# Shaping a minibinder for a Lachnospiraceae prolyl isomerase

An arginine on a helix, with a leucine beside it and phenylalanines nearby, marks this site on a peptidyl-prolyl cis-trans isomerase from Lachnospiraceae. The rest of the site includes a pair of strands and the loop joining them. Every structure and outcome described here was predicted by a model, and none was verified by experiment.

Target sequence: MNQKPIIEITVNENAVIHFELWPEITPIACASVMRLAEKRIFDGRAIERLEPGFVLQPLFFDGVDPQIDIMIKPEFKTNPENAKITFHRGIVAMAGDPENSSGSQYYITLAASERLNGNFTVIGKVIDGWDEIERLEHVEVEEAIEPQSGFVYHRPVKTEMITKVRLIK

Starting binder, 83 residues: GLELVFVKKEEKEVKLKNGKTKTVIVYSYREKDKKPKSEYDLSKIVRMKDENGEIKYFSQWRGFYVNLDKELIEKLLKLAEEQ

Predicted structure:
Amino acid sequence: MNQKPIIEITVNENAVIHFELWPEITPIACASVMRLAEKRIFDGRAIERLEPGFVLQPLFFDGVDPQIDIMIKPEFKTNPENAKITFHRGIVAMAGDPENSSGSQYYITLAASERLNGNFTVIGKVIDGWDEIERLEHVEVEEAIEPQSGFVYHRPVKTEMITKVRLIK
Amino acid sequence: GLELVFVKKEEKEVKLKNGKTKTVIVYSYREKDKKPKSEYDLSKIVRMKDENGEIKYFSQWRGFYVNLDKELIEKLLKLAEEQ
Repeated sequence: MNQKPIIEITVNENAVIHFELWPEITPIACASVMRLAEKRIFDGRAIERLEPGFVLQPLFFDGVDPQIDIMIKPEFKTNPENAKITFHRGIVAMAGDPENSSGSQYYITLAASERLNGNFTVIGKVIDGWDEIERLEHVEVEEAIEPQSGFVYHRPVKTEMITKVRLIK
Repeated sequence: GLELVFVKKEEKEVKLKNGKTKTVIVYSYREKDKKPKSEYDLSKIVRMKDENGEIKYFSQWRGFYVNLDKELIEKLLKLAEEQ
């Protein structure tokens, strides 16, 4: 019936992941992601956070990049339809804290994650590119610590590039 | 209600954007009676010195940044000292 917007992510040279967006239940975050994709803000960035068995988070805000320093309302707090979505593998959601949601830092779940349920703004789900997600989940990662916030995370040892992000529908 | 068990304390070096390194201390915790499925199931407290030499503590709840209150942070640090 209604067409859902589709984001195409190109990894490295030509591997592709697609996710659909759900602006009917998450209008603010979806609009932010679509706008940033149209402005090419996501292009040419290494995958900064990858937690095997948990999440793939291409952008990791460290407080120094104004292009991605975007805070929006956490829509899971104001929309029961967003809050009730269960975090299965392949959910796309925005990072954040209890008071704010990122308008740029999306992540893809790699496994069902009960601790995420009702705590983050969901924007959609993966619909294609599962072979590439599987490949990414098994790359070698190393521990890193974000120097301003002390946040402990993991990142690919060999650079994995998000070369293009496009709204294609 | 939350019951946490100390797991480990590690010293780590962090590379700053200016090429210098900083030593931080990472304390890891798990929930009592739960077996973590991976390193990402651990909660952490990170001890760092800021630009003024002051000790700061940052907390992370099972892969997410959180602001824990000072009393809880002190309680968790005492658990680490008891080991």

At the start, the binder's Phe64 lay against the target's Phe54, Leu116 and Phe120, while its Asp41 and Arg62 met the target's Arg115. The binder's first, third and fourth strands contacted the target between Glu143 and Val152. A script chose the substitutions, making each round's changes to the current lead, the best design up to that point.

Round 1. Val46Leu, in the binder's third strand, scored below the starting design. Valine had rested against the target's Val152, but with leucine the model could not place the binder with confidence. Leucine is longer and lacks the branch near the backbone that suits valine to strands, and either difference may have mattered.

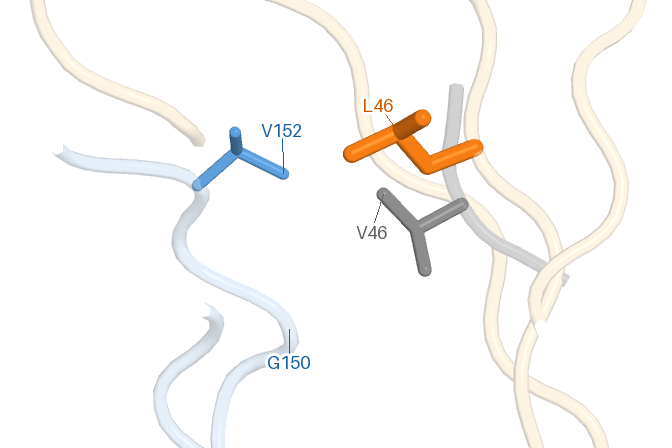
Val46Leu near the target's Gly150 and Val152, with the old side chain in gray, the new one in orange and target residues in blue. The close-ups each come from a single predicted structure, whose polar contacts are dashed; some don't hold up in repeat predictions, and the text doesn't count them.

Round 2. Val46Gln also came out behind in the prediction. Again no reliable pose emerged to replace the contact with the target's Val152. Since a greasy and a polar replacement both fell short, valine's compact shape probably counted for more than hydrophobicity alone.

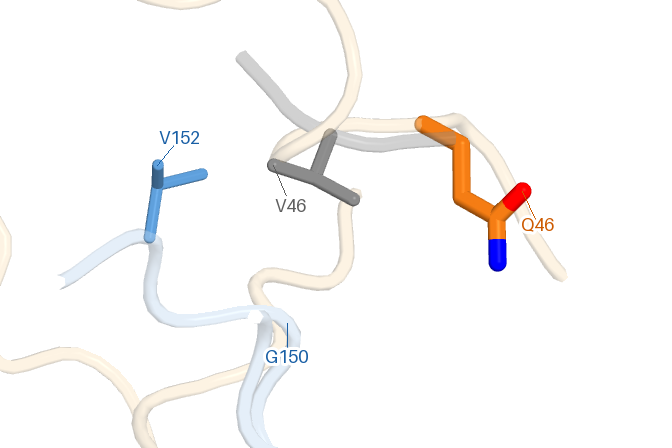
Val46Gln, laid onto the earlier design's pose, beside the target's Gly150 and Val152.

Round 3. Lys34Tyr, in a binder loop, scored far above the starting design and became the current lead. Neither side chain kept a steady contact with the target, and the binder's Lys17 lost its salt bridge to the target's Asp62. The contacts did not explain the gain.

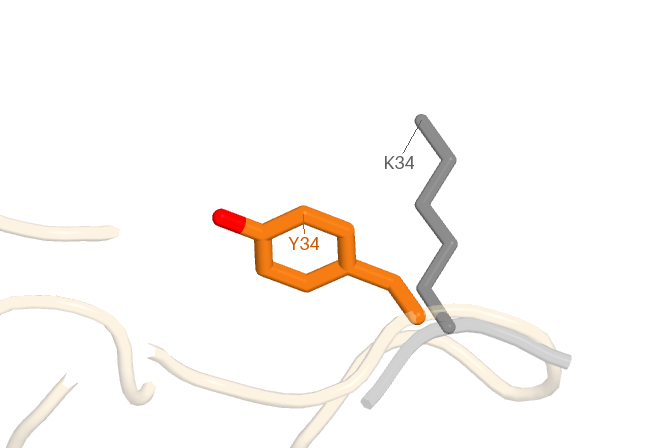
Lys34Tyr, with no target residue close enough to be drawn.

Round 4. Lys37Pro and Gln60Asn together were predicted to impair binding. Loop residue Lys37 had only grazed the target's Ala112, and proline made no lasting contact. In the fourth strand, Gln60 had lain against the target's Phe151 and Val152 and hydrogen bonded to the Val152 backbone. The shorter asparagine kept all this and added a bond to the backbone of the target's Gly150, although the binder's Val46 lost touch with that glycine. The extra bond did not deliver a better design, and the cost could not be assigned to either substitution.

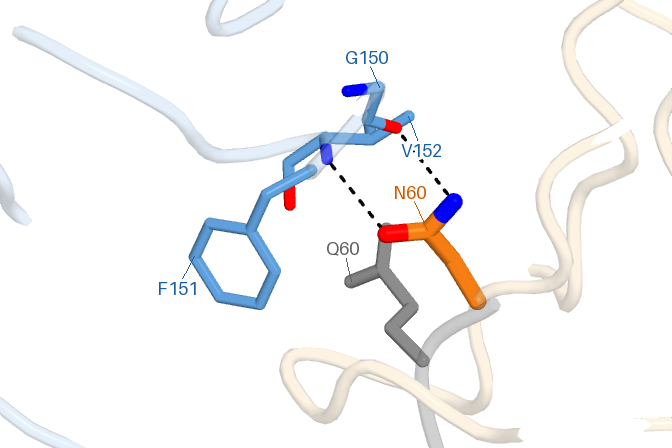
Gln60Asn with the target's Gly150, Phe151 and Val152.

Round 5. Lys17Arg with Glu39Trp, both in loops, fell far below the current lead. Where Lys17 had brushed the target's Val64, arginine settled against it and formed a salt bridge with the target's Asp62. Tryptophan removed a negative charge near the target's Glu143, and both touched and hydrogen bonded to the target's His154. These changes looked favorable, so they left the large drop unexplained.

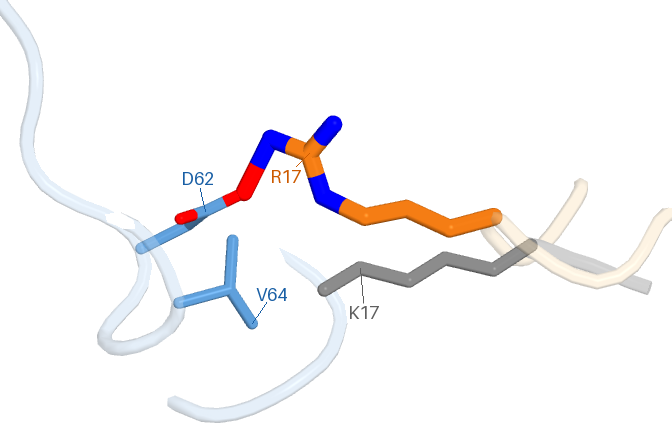
Lys17Arg beside the target's Asp62 and Val64.

Round 6. The prediction put Lys44Ile, in the third strand, far behind. Lysine had lain against the target's Val152, whereas isoleucine left the binder's placement uncertain. Lysine can offer a flexible hydrocarbon stem while keeping its charged tip in water, a combination that the stiffer, uncharged isoleucine may have been unable to replace.

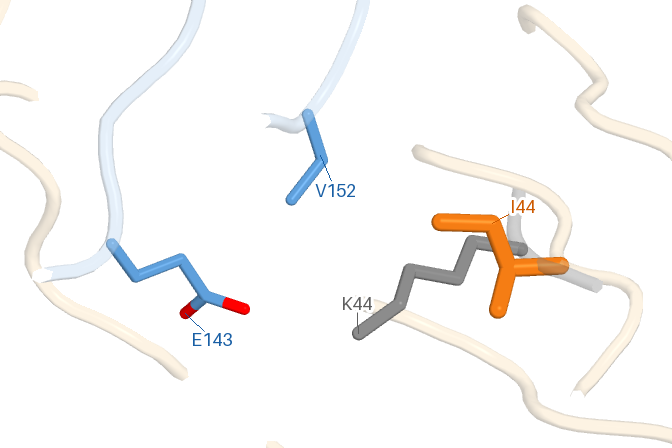
Lys44Ile near the target's Glu143 and Val152.

Round 7. Val24Asn, in the second strand, was predicted to impair binding greatly. Both side chains made only glancing contact with the target's Ile145, so the interface offered little explanation. Asparagine is a poorer strand former than valine and may have unsettled the binder's own sheet.

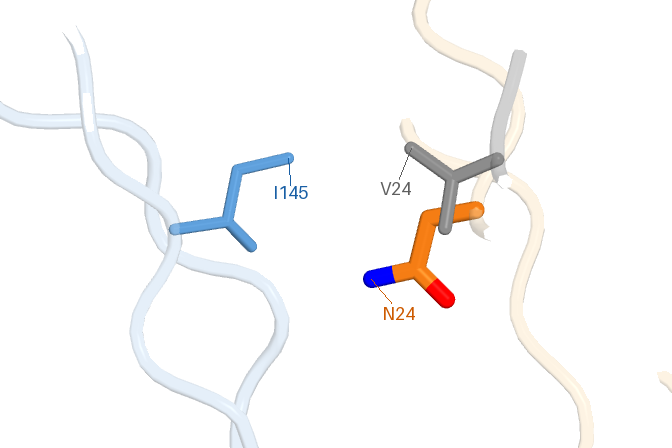
Val24Asn next to the target's Ile145.

Round 8. Phe58Leu scored far below the current lead. From the fourth strand, the phenylalanine ring had covered the target's Ser149 and Gly150, and with leucine the model found no convincing arrangement. Glycine leaves its backbone exposed, a surface that a flat ring plausibly fits better than a branched side chain.

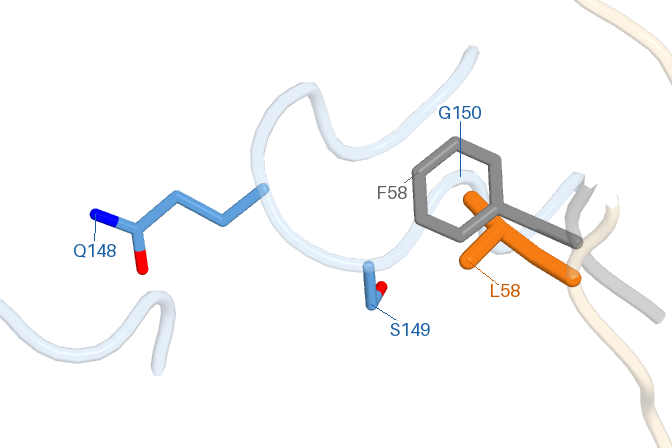
Phe58Leu beside the target's Gln148, Ser149 and Gly150.

Round 9. With Arg62Asp, the design came out far behind in the prediction. The binder's Arg62, in a loop, had leaned on the target's Arg115 and hydrogen bonded to it through its own backbone, despite their like charges. Aspartate might seem the natural partner for an arginine, yet it yielded no dependable pose. Reach and shape apparently mattered more here than opposite charge.

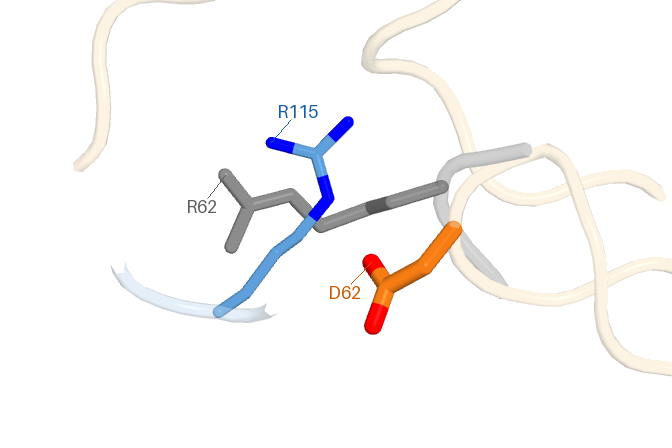
Arg62Asp, laid onto the earlier design's pose, with the target's Arg115.

Round 10. Asp41Phe and Phe64Leu, made together in the binder's loops, scored far below the current lead. Position 41 traded a salt bridge with the target's Arg115 for contact with the target's Phe54. At position 64, leucine still reached the target's Arg115 and Phe120 but no longer met Phe54 or Leu116. The backbone of the binder's Gly63 also lost its hydrogen bond to the target's Arg49. A less well filled hydrophobic patch and the missing polar links could each have contributed.

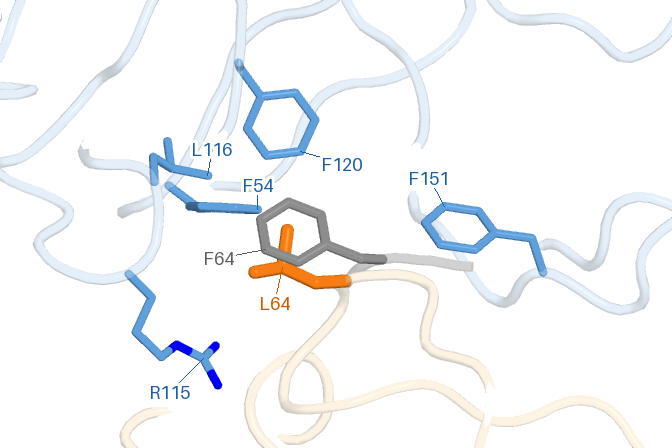
Phe64Leu among the target's Phe54, Arg115, Leu116, Phe120 and Phe151.

Round 11. Tyr40Phe, which removed a loop residue's hydroxyl group, was predicted to impair binding. The ring stayed against the target's Glu51 and Phe54, but contact with Gly53 disappeared, including a hydrogen bond to its backbone. That suggested the hydroxyl was helping to anchor the ring.

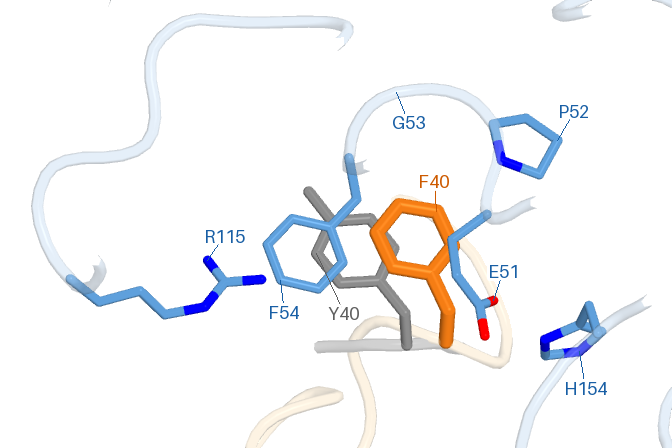
Tyr40Phe near the target's Glu51, Gly53 and Phe54.

Round 12. Arg62Lys came out behind in the prediction. Lysine kept the positive charge and the contact with the target's Arg115, but the backbone hydrogen bond was gone and the binder shifted. Its Val14 moved off the target's Pro147 and onto Glu143 and Ala144, its Lys12 left the target's Ile145, and its Lys15 gained a salt bridge with the target's Glu142. Arginine's broad, flat end group seemed to supply something that charge alone could not.

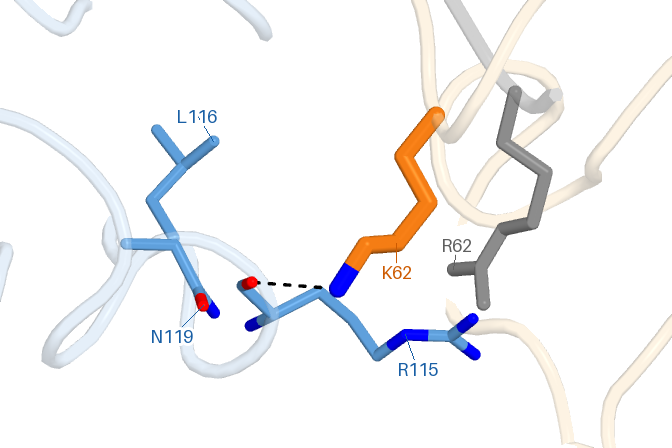
Arg62Lys with the target's Arg115, Leu116 and Asn119.

Round 13. Gln60Arg scored far below the current lead. Glutamine's contacts with the target's Phe151 and Val152 gave way to an uncertain pose. Arginine is longer and charged, and it may have been unable to meet the Val152 backbone as the amide had.

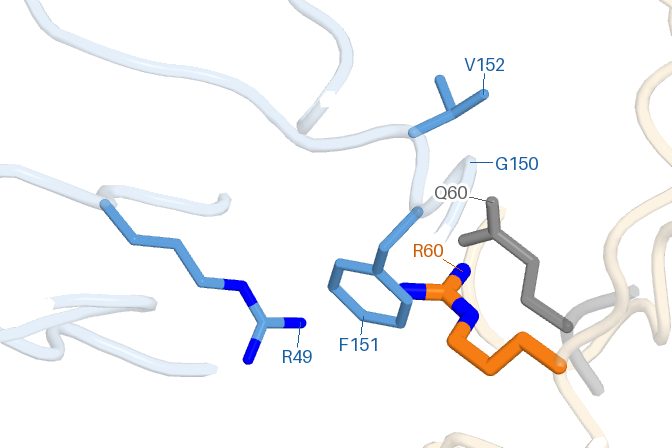
Gln60Arg near the target's Arg49, Gly150, Phe151 and Val152.

Round 14. Gln60Trp, too, was predicted to impair binding severely. An aromatic ring might have been expected to suit the target's Phe151, but the model again failed to settle on a placement. Of the side chains tried here, only the amides held a pose, pointing to a snug space with a need for backbone hydrogen bonding.

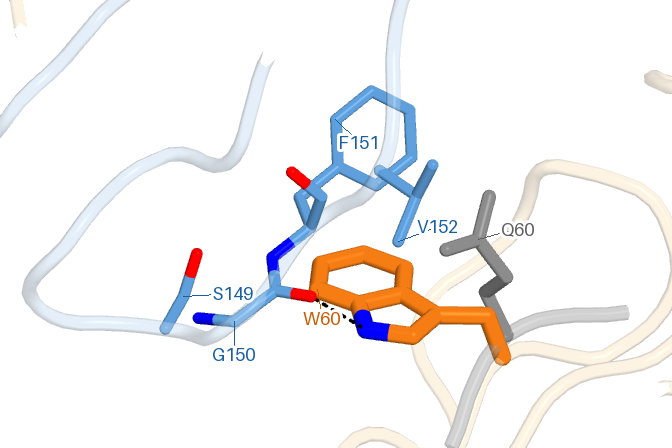
Gln60Trp beside the target's Ser149, Gly150, Phe151 and Val152.

Round 15. Phe58Tyr landed far behind in the prediction. The ring still covered the target's Ser149 and Gly150, but the binder's Lys12 and Val14 lost their respective contacts with the target's Ile145 and Pro147. The added hydroxyl may have been hard to accommodate, though the contacts did not fully account for so large a drop.

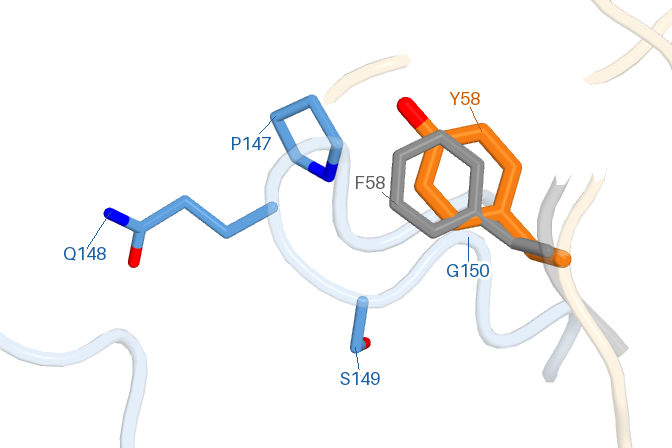
Phe58Tyr along the target's loop from Pro147 to Gly150.

Round 16. Phe58Trp combined with Arg62Tyr scored below the current lead. Tryptophan touched the target's Ser149 but no longer Gly150. Tyrosine stayed against the target's Arg115, shedding both the like-charge pairing and the backbone hydrogen bond, while the binder's Glu31 gained a salt bridge to that arginine. Large rings were evidently compatible with a pose, but their separate effects remained unknown.

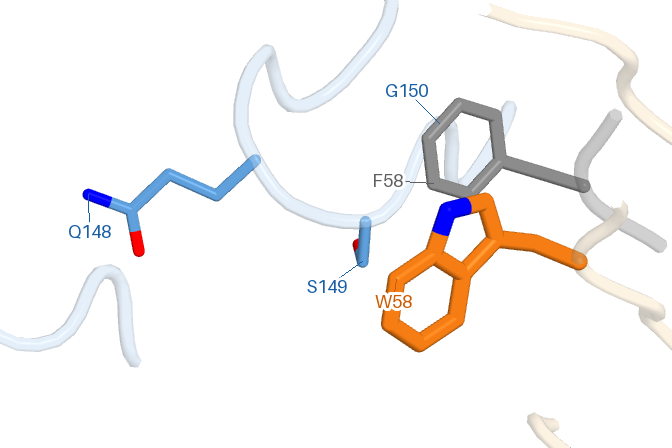
Phe58Trp near the target's Gln148, Ser149 and Gly150.

Round 17. Lys35Glu, in a loop, and Ser43Leu, in the third strand, together came out ahead in the prediction, and both were carried forward. Neither position held a steady target contact before or after. The binder nevertheless shifted, bringing its Val14 onto the target's Glu143 and Ala144 and its Lys15 onto Glu142, while contacts from Lys12 to the target's Ile145 and Val14 to Pro147 lapsed. A similar shift had accompanied the lower score in round 12, so the movement alone did not explain the gain, and neither substitution could be credited separately.

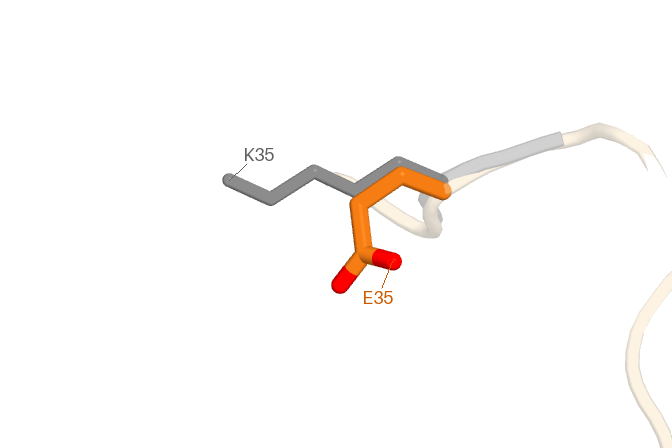
Lys35Glu, with the old binder laid onto the new pose and no target residue near enough to be drawn.

Round 18. Val66Ser was predicted to improve binding greatly and became the current lead. Neither residue at this loop position touched the target consistently. Elsewhere, the binder's Tyr34 came to rest on the target's Glu114, its Asp41 pressed against the target's Arg115, and its Arg62 gained a hydrogen bond to the Arg115 backbone. A smaller, polar residue may have let the loop settle closer to that helix.

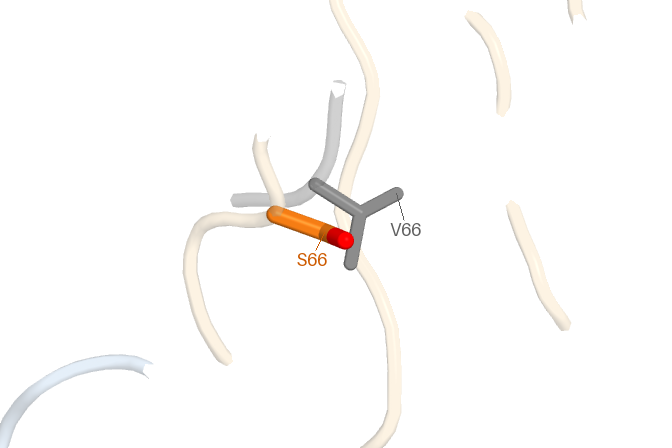
Val66Ser, with no target residue within drawing range.

The best design overall was the one from round 18, carrying Lys34Tyr, Lys35Glu, Ser43Leu and Val66Ser. It scored far above the start, with a confidently modelled interface.

Final sequence: GLELVFVKKEEKEVKLKNGKTKTVIVYSYREKDYEPKSEYDLLKIVRMKDENGEIKYFSQWRGFYSNLDKELIEKLLKLAEEQ

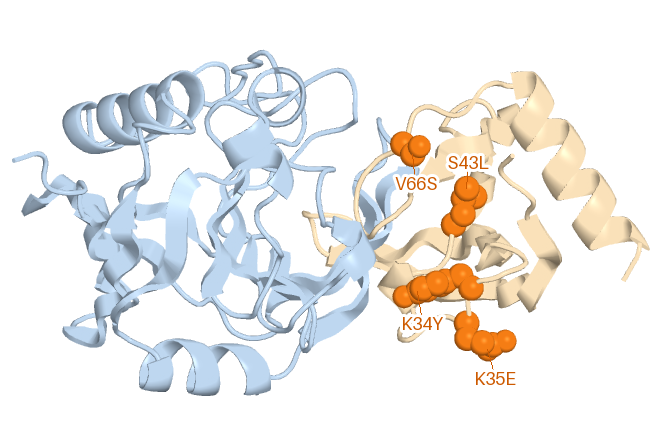
The whole final complex, with the target in pale blue, the binder in pale orange and side chains that differ from the start as orange spheres.

The predictions favored a binder that covered the target's hydrophobic patch and met its exposed backbone. In the final model, the binder's Phe64 sat among the target's Phe54, Ala95, Tyr107, Leu116 and Phe120, although its role was never tested alone. Nearby, the preferred residues were a hydroxyl-bearing tyrosine at binder position 40, against the target's Glu51 and Phe54, and arginine at 62, against the target's Arg115. The binder's Glu31, Tyr34, Lys37 and Asp41 added contacts around the target's Glu114 and Arg115.

Along the target's Ser149 to Val152, the predictions favored an unsubstituted phenyl ring at binder position 58, glutamine's amide at 60, compact valine at 46 and flexible lysine at 44, with valine retained at 24 near the target's Ile145. They argued against bulk at 60, longer side chains at 46, and aspartate at 62 chosen merely for its charge. Every predicted gain came from changing positions with no steady target contact at the time, so the model favored preserving the central contacts and tuning the residues around them.